# Substitutions in a nanobody directed at a Leptospira gomenensis DUF3630 family protein

Target, a DUF3630 family protein or one domain of it: MQKYSWYRNEKGIYLCLSEYDSYDSFDEALDLIYKLLNCSFTEPIDAGYMKISDFNYEEEKLTLVFHEDLGCSIFGSFTQEETLKKIASLLPELKET

Starting nanobody (VHH): QVQLQESGGGLVQAGGSLRLSCAASGSIFSFPRMDWDRQAPGKQRELVATITGRGRITYADSVKGRFTISRDNAKNTVYLQMNSLKPEDTAVYYCNARQFLDFFEEKDYWGQGTQVTVSS

A model of the two together, with the target as the first chain:
């Protein structure tokens, strides 16, 4: 299993965090990103099936998203792809399943 | 415009097997979730199996141990292997694909269905 994967749609790019695939893992993903990038998050908006929180990294706004079909991911626009690739390169390796 | 095409249905004896396929075309993007549903005459459509792009799988209790869902993300295709078929499995089987777009918008696509008939 890859440590991350990409989901793209007409709105932008999602960097999906393979190990963080449940509603309860949103706070764990948030803590990981805080530790890796030293960024702060807005108060999460929680709709049950989906949860989001914004953060800034290198002067760019990005969004941590949980969606029940997608898991936890970092969303950015198409112009932010290089920033998302940089973040992906910082992610720790997955444990053996 | 997304189109879903099911195949692999047909007539089979009880205890037999069938493999259904559903290919999605018309989108360069993958789908976070693909499902198989079924509807028997006079009954409500029911969810049979779900698979996400990351491999999370659920089954209806009535098919656990007999049916296996899988997908090929590169082909945007979902499969349903149906073993130990029973007359009760007789239904039209529908493929469903969900496309999450953002906080405000999701899209839902359905195939036309494929008939599965299990004779005793």
């Amino acid at each position: 299993m890859q440590k991350y994967s990409w989901y793209r749609n007409e709105k932008g790019i999602y960097l999906c965090l393979s190990e963080y695939d449940s509603y309860d893992s949103f706070d764990e993903a948030l803590d990981l990103i805080y530790k890796l990038l030293n960024c702060s998050f807005t108060e999460p908006i929680d709709a049950g099936y989906m949860k989001i929180s914004d953060f800034n990294y290198e002067e760019e706004k990005l969004t941590l998203v949980f969606h029940e079909d997608l898991g936890c991911s970092i969303f950015g626009s198409f112009t932010q792809e290089e920033t998302l690739k940089k973040i992906a390169s910082l992610l720790p390796e997955l444990k053996e399943t | 415009q997304v189109q879903l095409q099911e195949s692999g249905g047909g007539l089979v004896q009880a205890g037999g097997s069938l493999r259904l396929s559903c290919a999605a075309s018309g989108s360069i993007f993958s789908f976070p979730r693909m499902d198989w549903d079924r509807q028997a005459p006079g009954k409500q459509r029911e969810l049979v199996a779900t698979i996400t792009g990351r491999g999370r799988i659920t089954y209806a209790d009535s098919v656990k141990g007999r049916f296996t869902i899988s997908r090929d993300n590169a082909k945007n295709t979902v499969y349903l292997q149906m073993n130990s078929l029973k007359p009760e499995d007789t239904a039209v089987y529908y493929c469903n694909a969900r496309q999450f777009l953002d906080f405000f918008e999701e899209k839902d696509y359905w195939g036309q269905g494929t008939q599965v008939t299990v004779s005793s």

The site lay on target strands bearing Y7, Y14, M50, I52 and H67, bordered by loops carrying E10, K11 and D69. The nanobody initially met it mainly through its CDR3 and CDR1 loops. Residues are numbered sequentially along each chain, not by an antibody scheme.

All structures and outcomes here were computed, not measured. Each design was made from, and compared with, the best design so far.

## P to R at position 32 and F to Y at position 100

This pair was expected to reduce affinity and was not kept. In CDR1, P32 had rested against target Y7, D69 and L70. In CDR3, F100 had lain among target Y14, M50, H67 and L70, its backbone hydrogen-bonded to target Y7 and N9. Both substitutions added polarity, but without a reliable model of the complex neither could be singled out.

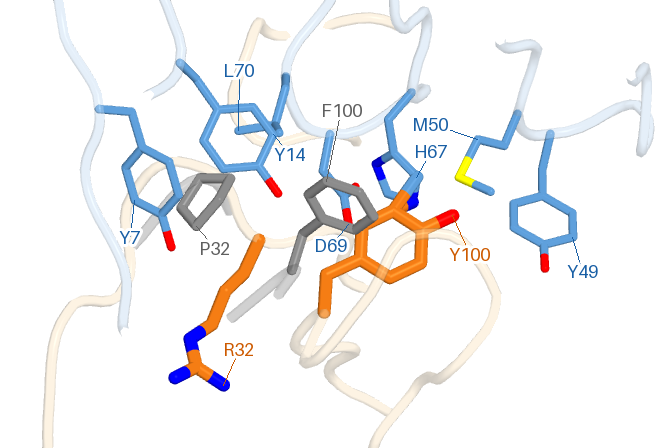
P32R and F100Y near target Y7, Y14, M50 and D69, with old side chains gray, new ones orange and target residues blue. In every panel, a dashed line is a polar contact in that particular model; the text follows the consensus of the predictions, so the two can differ.

## F to L at position 29 and D to E at position 102

Predicted binding was essentially unchanged, and the starting design stayed. F29 had touched target R8, N9 and E10, while D102 had formed a salt bridge with target K11. Retaining hydrophobicity and charge, respectively, may explain the tolerance, although the new pose was uncertain.

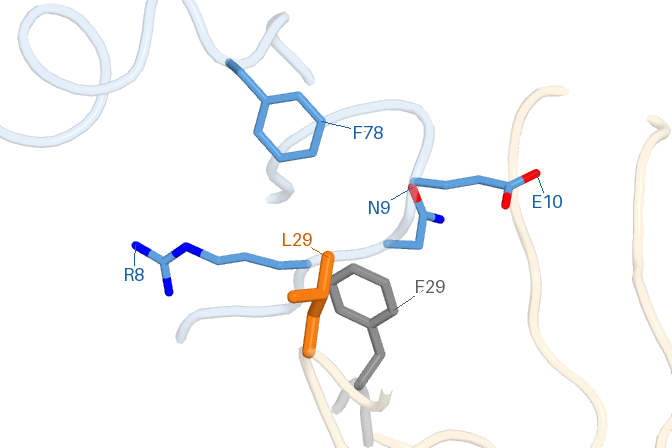
F29L beside target R8, N9 and E10.

## F to D at position 100

The substitution was predicted to destabilize the complex and was dropped. No dependable pose emerged, but a carboxylate would probably be costly to bury where the ring had covered target Y14, M50 and L70.

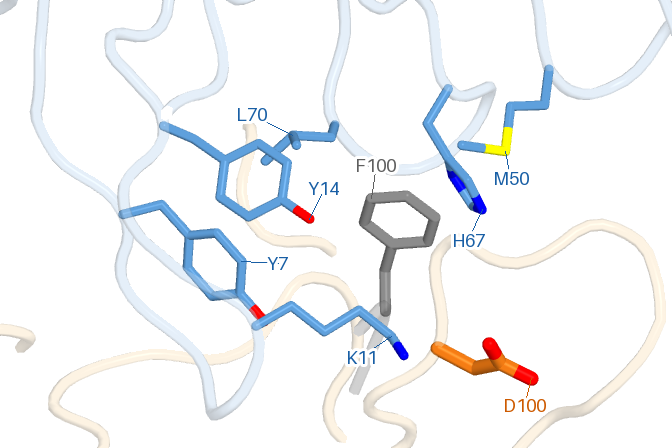
F100D among target Y14, M50, H67 and L70.

## T to Y at position 52 and F to H at position 100

Predicted binding was reduced, so neither was retained. T52, in CDR2, had only grazed target D69. Tyrosine may have crowded that spot, or histidine may have been too polar beside target M50; the binding mode was too uncertain to tell.

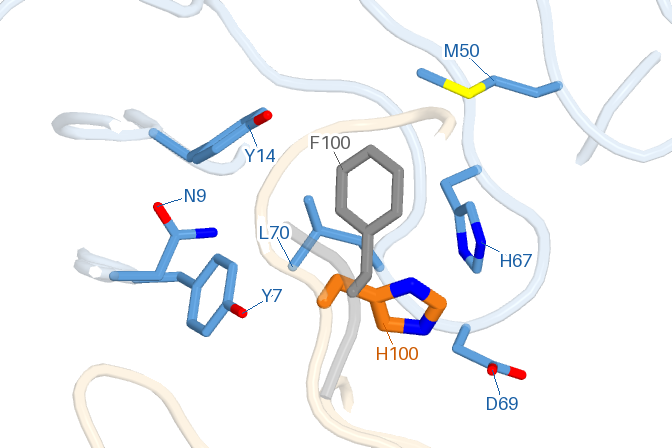
F100H near target Y14, M50 and H67, with the variant laid onto the earlier pose.

## P to V at position 32, G to A at position 53 and F to L at position 100

Together these were expected to enhance affinity, and all three were carried forward. V32 kept contact with target D69 and L70 but not Y7, and A53 began to brush the same two residues. L100 preserved the backbone hydrogen bonds and packed on target Y14 and H67.

Nearby, binder F103 gained a backbone hydrogen bond to target Y14 and traded contact with target A47 for T63. Binder D102 reached target F75 but lost its salt bridge. The smaller leucine may have let CDR3 settle differently, though its contribution was not isolated.

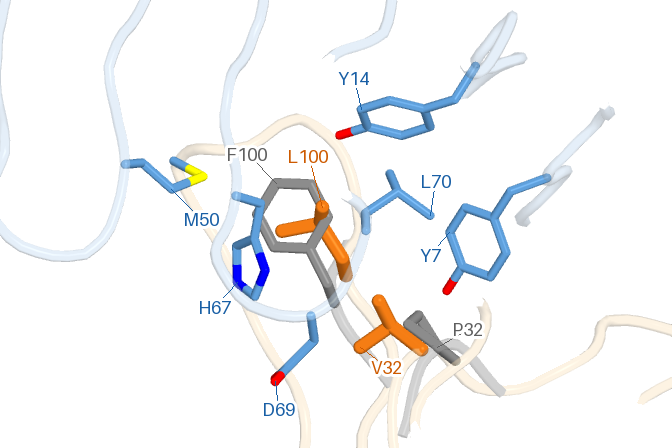
F100L and P32V near target Y14, H67, D69 and L70.

## R to W at position 54

Affinity was expected to fall, and R54 was left in place. This CDR2 arginine had contacted target L70 and formed a salt bridge with target D21. The variant could not be placed reliably; a rigid, bulky indole may fit poorly at this acidic edge.

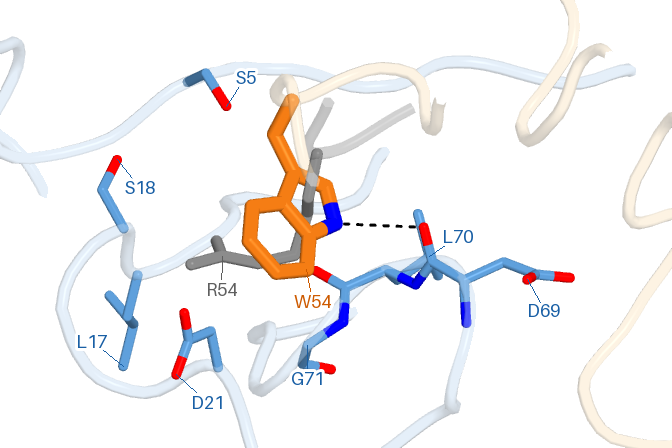
R54W near target D21, D69 and L70.

## F to L at position 29 and E to R at position 106

This combination was predicted to destabilize the complex severely and was discarded. No trustworthy pose was obtained. E106, in CDR3, had hydrogen-bonded to target H67, and arginine would replace that acceptor with a positively charged donor. Because L29 had been tolerated in another pairing, the charge reversal was the likelier, though unproven, cause.

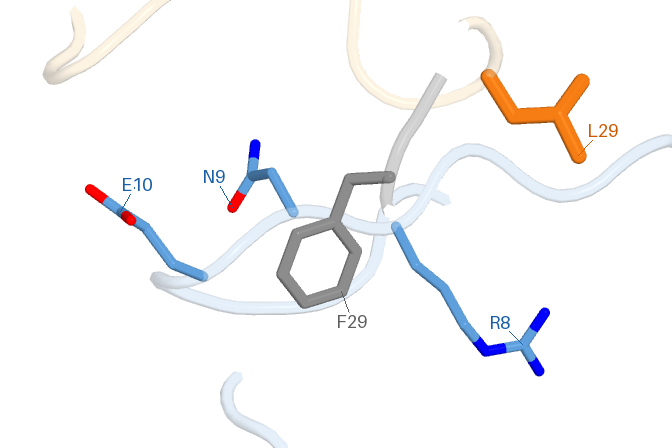
F29L beside target R8, N9 and E10, with the variant laid onto the earlier pose.

## L to R at position 100

Predicted binding was reduced, and leucine stayed. The new contacts were uncertain, but with aspartate also unfavorable, the space beside target Y14 and H67 appeared to disfavor charge of either sign.

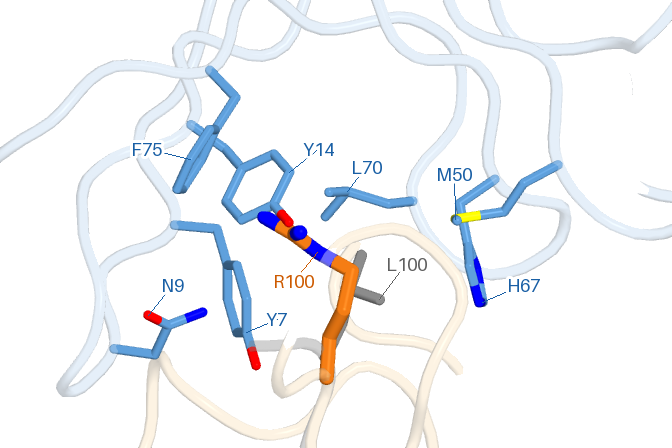
L100R near target Y14, M50 and H67, with the variant laid onto the earlier pose.

## R to H at position 33 and D to Q at position 102

The pair left expected affinity about the same and was not adopted. H33, in CDR1, still touched target D69 and added a hydrogen bond to it. Like aspartate, Q102 lay against target K11 and F75, suggesting that negative charge was dispensable there. Gains elsewhere, including binder L100 touching target M50, may have offset losses such as the salt bridge between binder K107 and target E10.

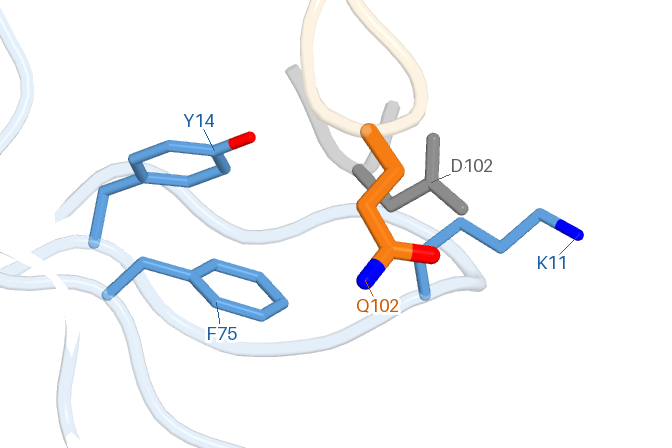
D102Q near target K11, Y14 and F75.

## D to Y at position 102

This substitution was expected to enhance affinity greatly, giving a new best design so far. Y102 had the same partners as aspartate, target K11 and F75. An aromatic ring probably covered the lysine's aliphatic stem and the phenyl ring better than a short carboxylate could.

Backbone hydrogen bonds also appeared from binder S30 to target Y7 and from binder A53 and R54 to target D69. The predicted gain came despite losing the R54 salt bridge and the backbone bond from binder F103 to target Y14.

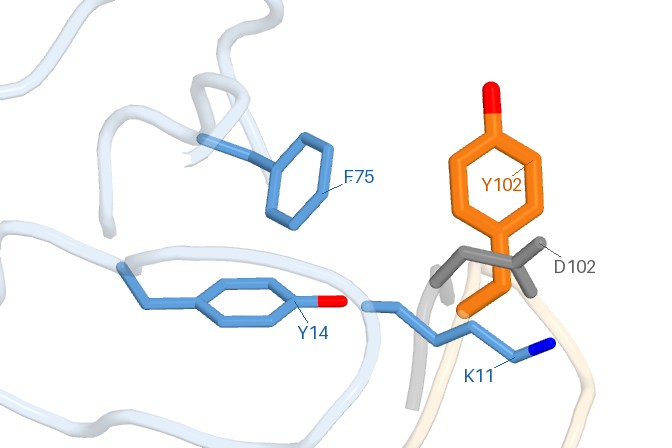
D102Y near target K11, Y14 and F75.

## L to F at position 100, L to A at position 101 and F to P at position 103

Predicted binding was sharply reduced, and the set was rejected. F100 kept its backbone hydrogen bonds, but A101 lost those that leucine had made to target N9 and Y14. F103 had covered target Y14, M50, I52, T63, V65 and F75, whereas proline made no lasting contact. Uncovering this largely hydrophobic patch was plausibly a major cost, and proline may also have distorted the loop.

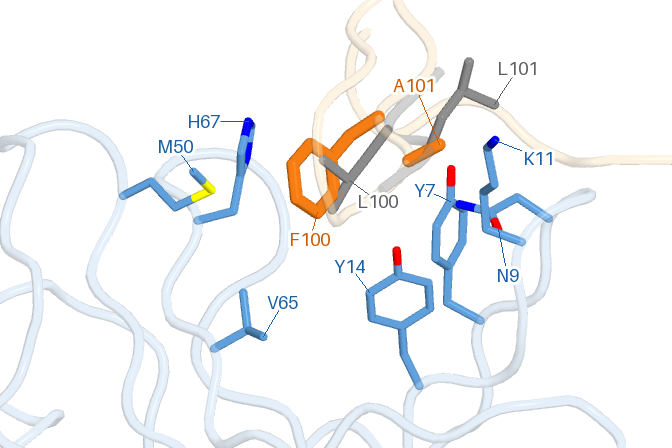
L100F and L101A near target N9, K11, Y14 and M50.

## L to F at position 100, Y to N at position 102 and F to L at position 104

A large loss of affinity was expected, so none was kept. F100 again held the backbone bonds, but N102 only skimmed target K11 and Y14 and no longer reached F75. F104 had spanned target I45, A47, Y49, M50 and I52, while leucine found no steady partner. Either lost ring could have contributed.

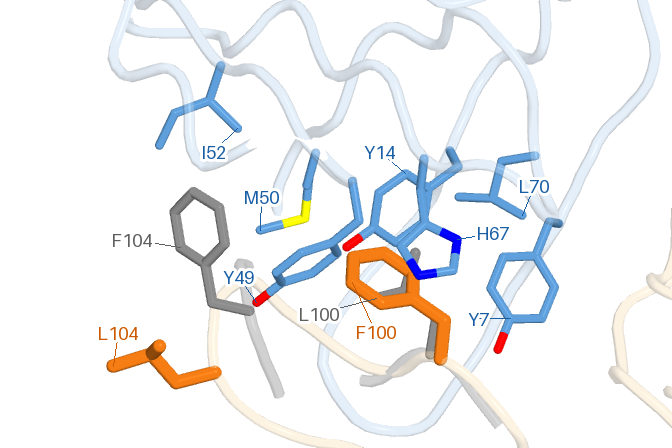
L100F and F104L near target Y14, Y49, M50 and I52.

## R to Q at position 98, Y to D at position 102 and F to L at position 104

These CDR3 substitutions were predicted to destabilize the complex strongly and were set aside. Position 98 made only marginal contact with target D69 before and after. D102 touched target F75 but not K11, L104 again disengaged, and binder E106 lost a hydrogen bond to target Y49. Only position 102 had been tested alone, so the cost of L104 remained an inference.

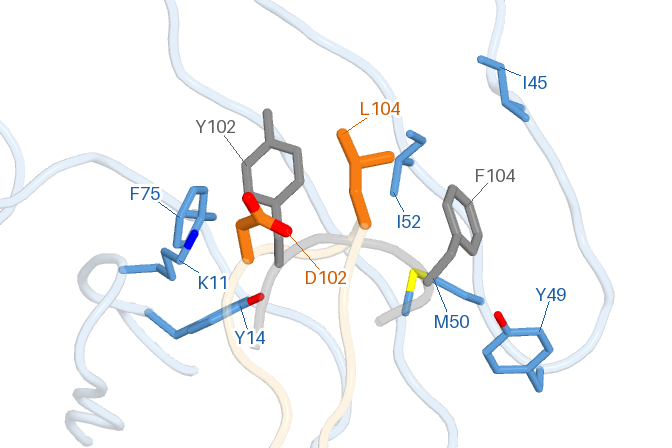
F104L and Y102D near target K11, Y49, I52 and F75.

## L to E at position 101

Predicted binding was reduced, and L101 was retained. Leucine had packed on target E10 and made backbone hydrogen bonds to target N9 and Y14; glutamate kept only the bond to N9. Repulsion from target E10 may have shifted the loop, as binder F104 also left target Y49.

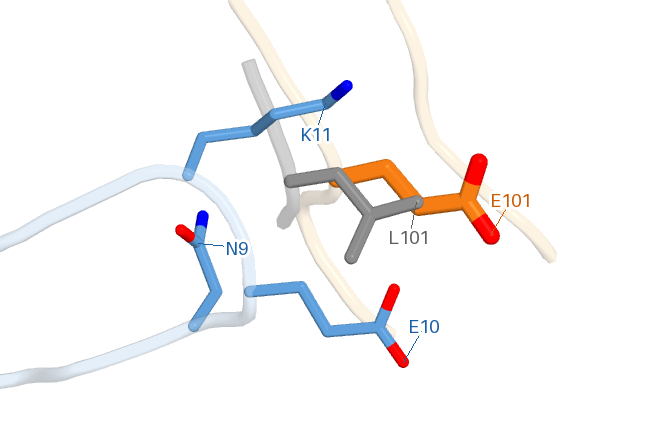
L101E beside target N9, E10 and K11.

## F to Y at position 29 and L to W at position 100

The pair was expected to reduce affinity markedly and went no further. Tyrosine added a hydroxyl where F29 had met target R8, N9 and E10. Tryptophan may have been too large for the space leucine occupied among target Y7, Y14, M50 and H67, but no reliable structure confirmed this.

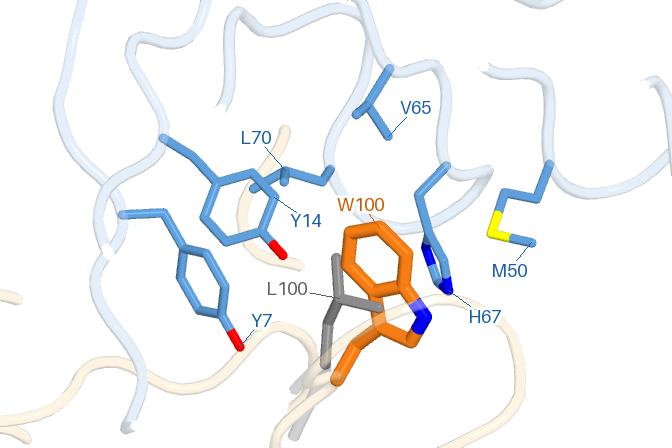
L100W among target Y7, Y14, M50 and H67.

## S to R at position 30 and R to T at position 54

Predicted binding was improved, and both were carried forward. R30 gave up serine's packing and backbone bond with target Y7 and only grazed target S5. T54 still touched target D21 and L70 but lacked arginine's hydrogen bonds to the target backbone at D21, E68 and D69.

These local losses did not explain the gain, but a rearranged CDR1 might. Binder I28 and F31 moved onto target Y7, with F31 also reaching target W6, while binder V32 left target Y7, D69 and L70.

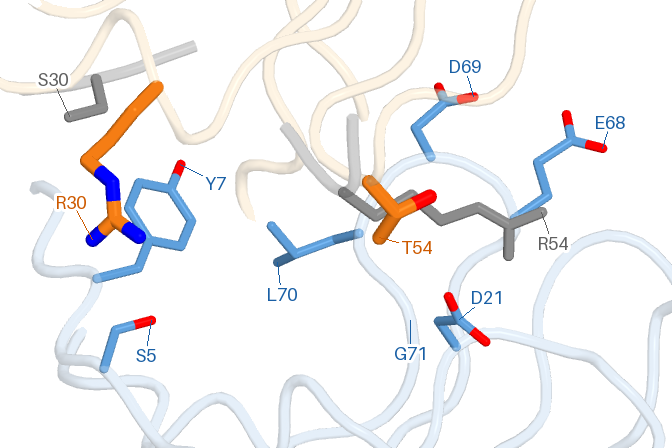
R54T and S30R near target S5, Y7, D21 and L70.

## F to S at position 31

This substitution was predicted to destabilize the complex and was not kept. F31 had packed against target S5, W6, Y7, C16 and L70, whereas serine scarcely reached Y7. Binder I28 and Q99 also lost target Y7, and V32 regained its earlier contacts. The ring thus appeared to anchor the rearranged CDR1.

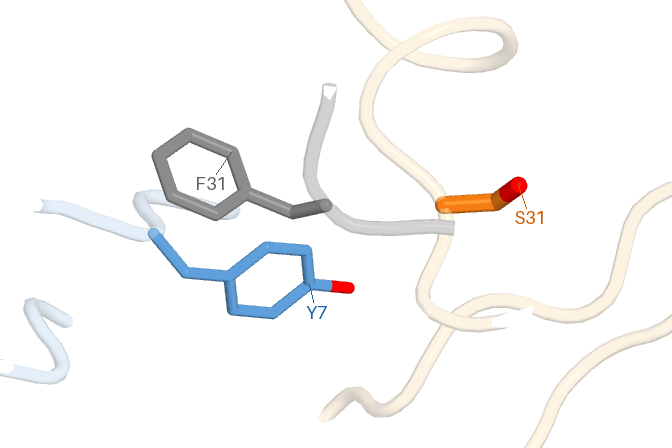
F31S beside target Y7, with the old binder laid onto the new pose.

## The best design and what the target favors

The best design overall carried R30, V32, A53, T54, L100 and Y102. Its interface was modelled with confidence, and predicted binding was greatly improved over the start.

Final nanobody: QVQLQESGGGLVQAGGSLRLSCAASGSIFRFVRMDWDRQAPGKQRELVATITATGRITYADSVKGRFTISRDNAKNTVYLQMNSLKPEDTAVYYCNARQLLYFFEEKDYWGQGTQVTVSS

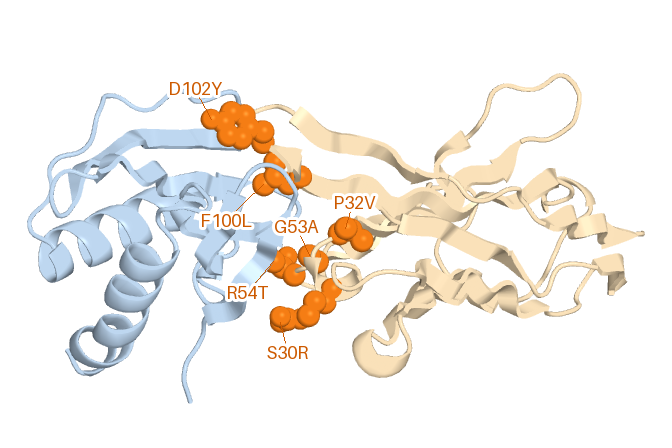
The whole final complex, with the target pale blue, the binder pale orange and side chains that differ from the start as orange spheres.

The predictions favored an interface carried by binder positions 100 to 104. Leucines suited positions 100 and 101, whose backbones bonded to target Y7, N9 and Y14. Tyrosine at 102, against target K11 and F75, gave the clearest single gain. Phenylalanines at 103 and 104 covered the hydrophobic patch around target M50 and I52, although their replacements were tested only in combination.

Outside that stretch, the predictions favored an aromatic ring at binder position 31, against target W6 and Y7. Binder E106 supplied hydrogen bonds to target Y49 and H67, while R33 and the A53 backbone held target D69.

They disfavored charge at binder position 100, glutamate at 101, tryptophan at 54 and serine at 31. Combinations that put tryptophan at 100 or arginine at 106, or removed rings from 102 to 104, fared especially poorly. Overall, the models favored well-fitted nonpolar packing and backbone hydrogen bonds over peripheral salt bridges.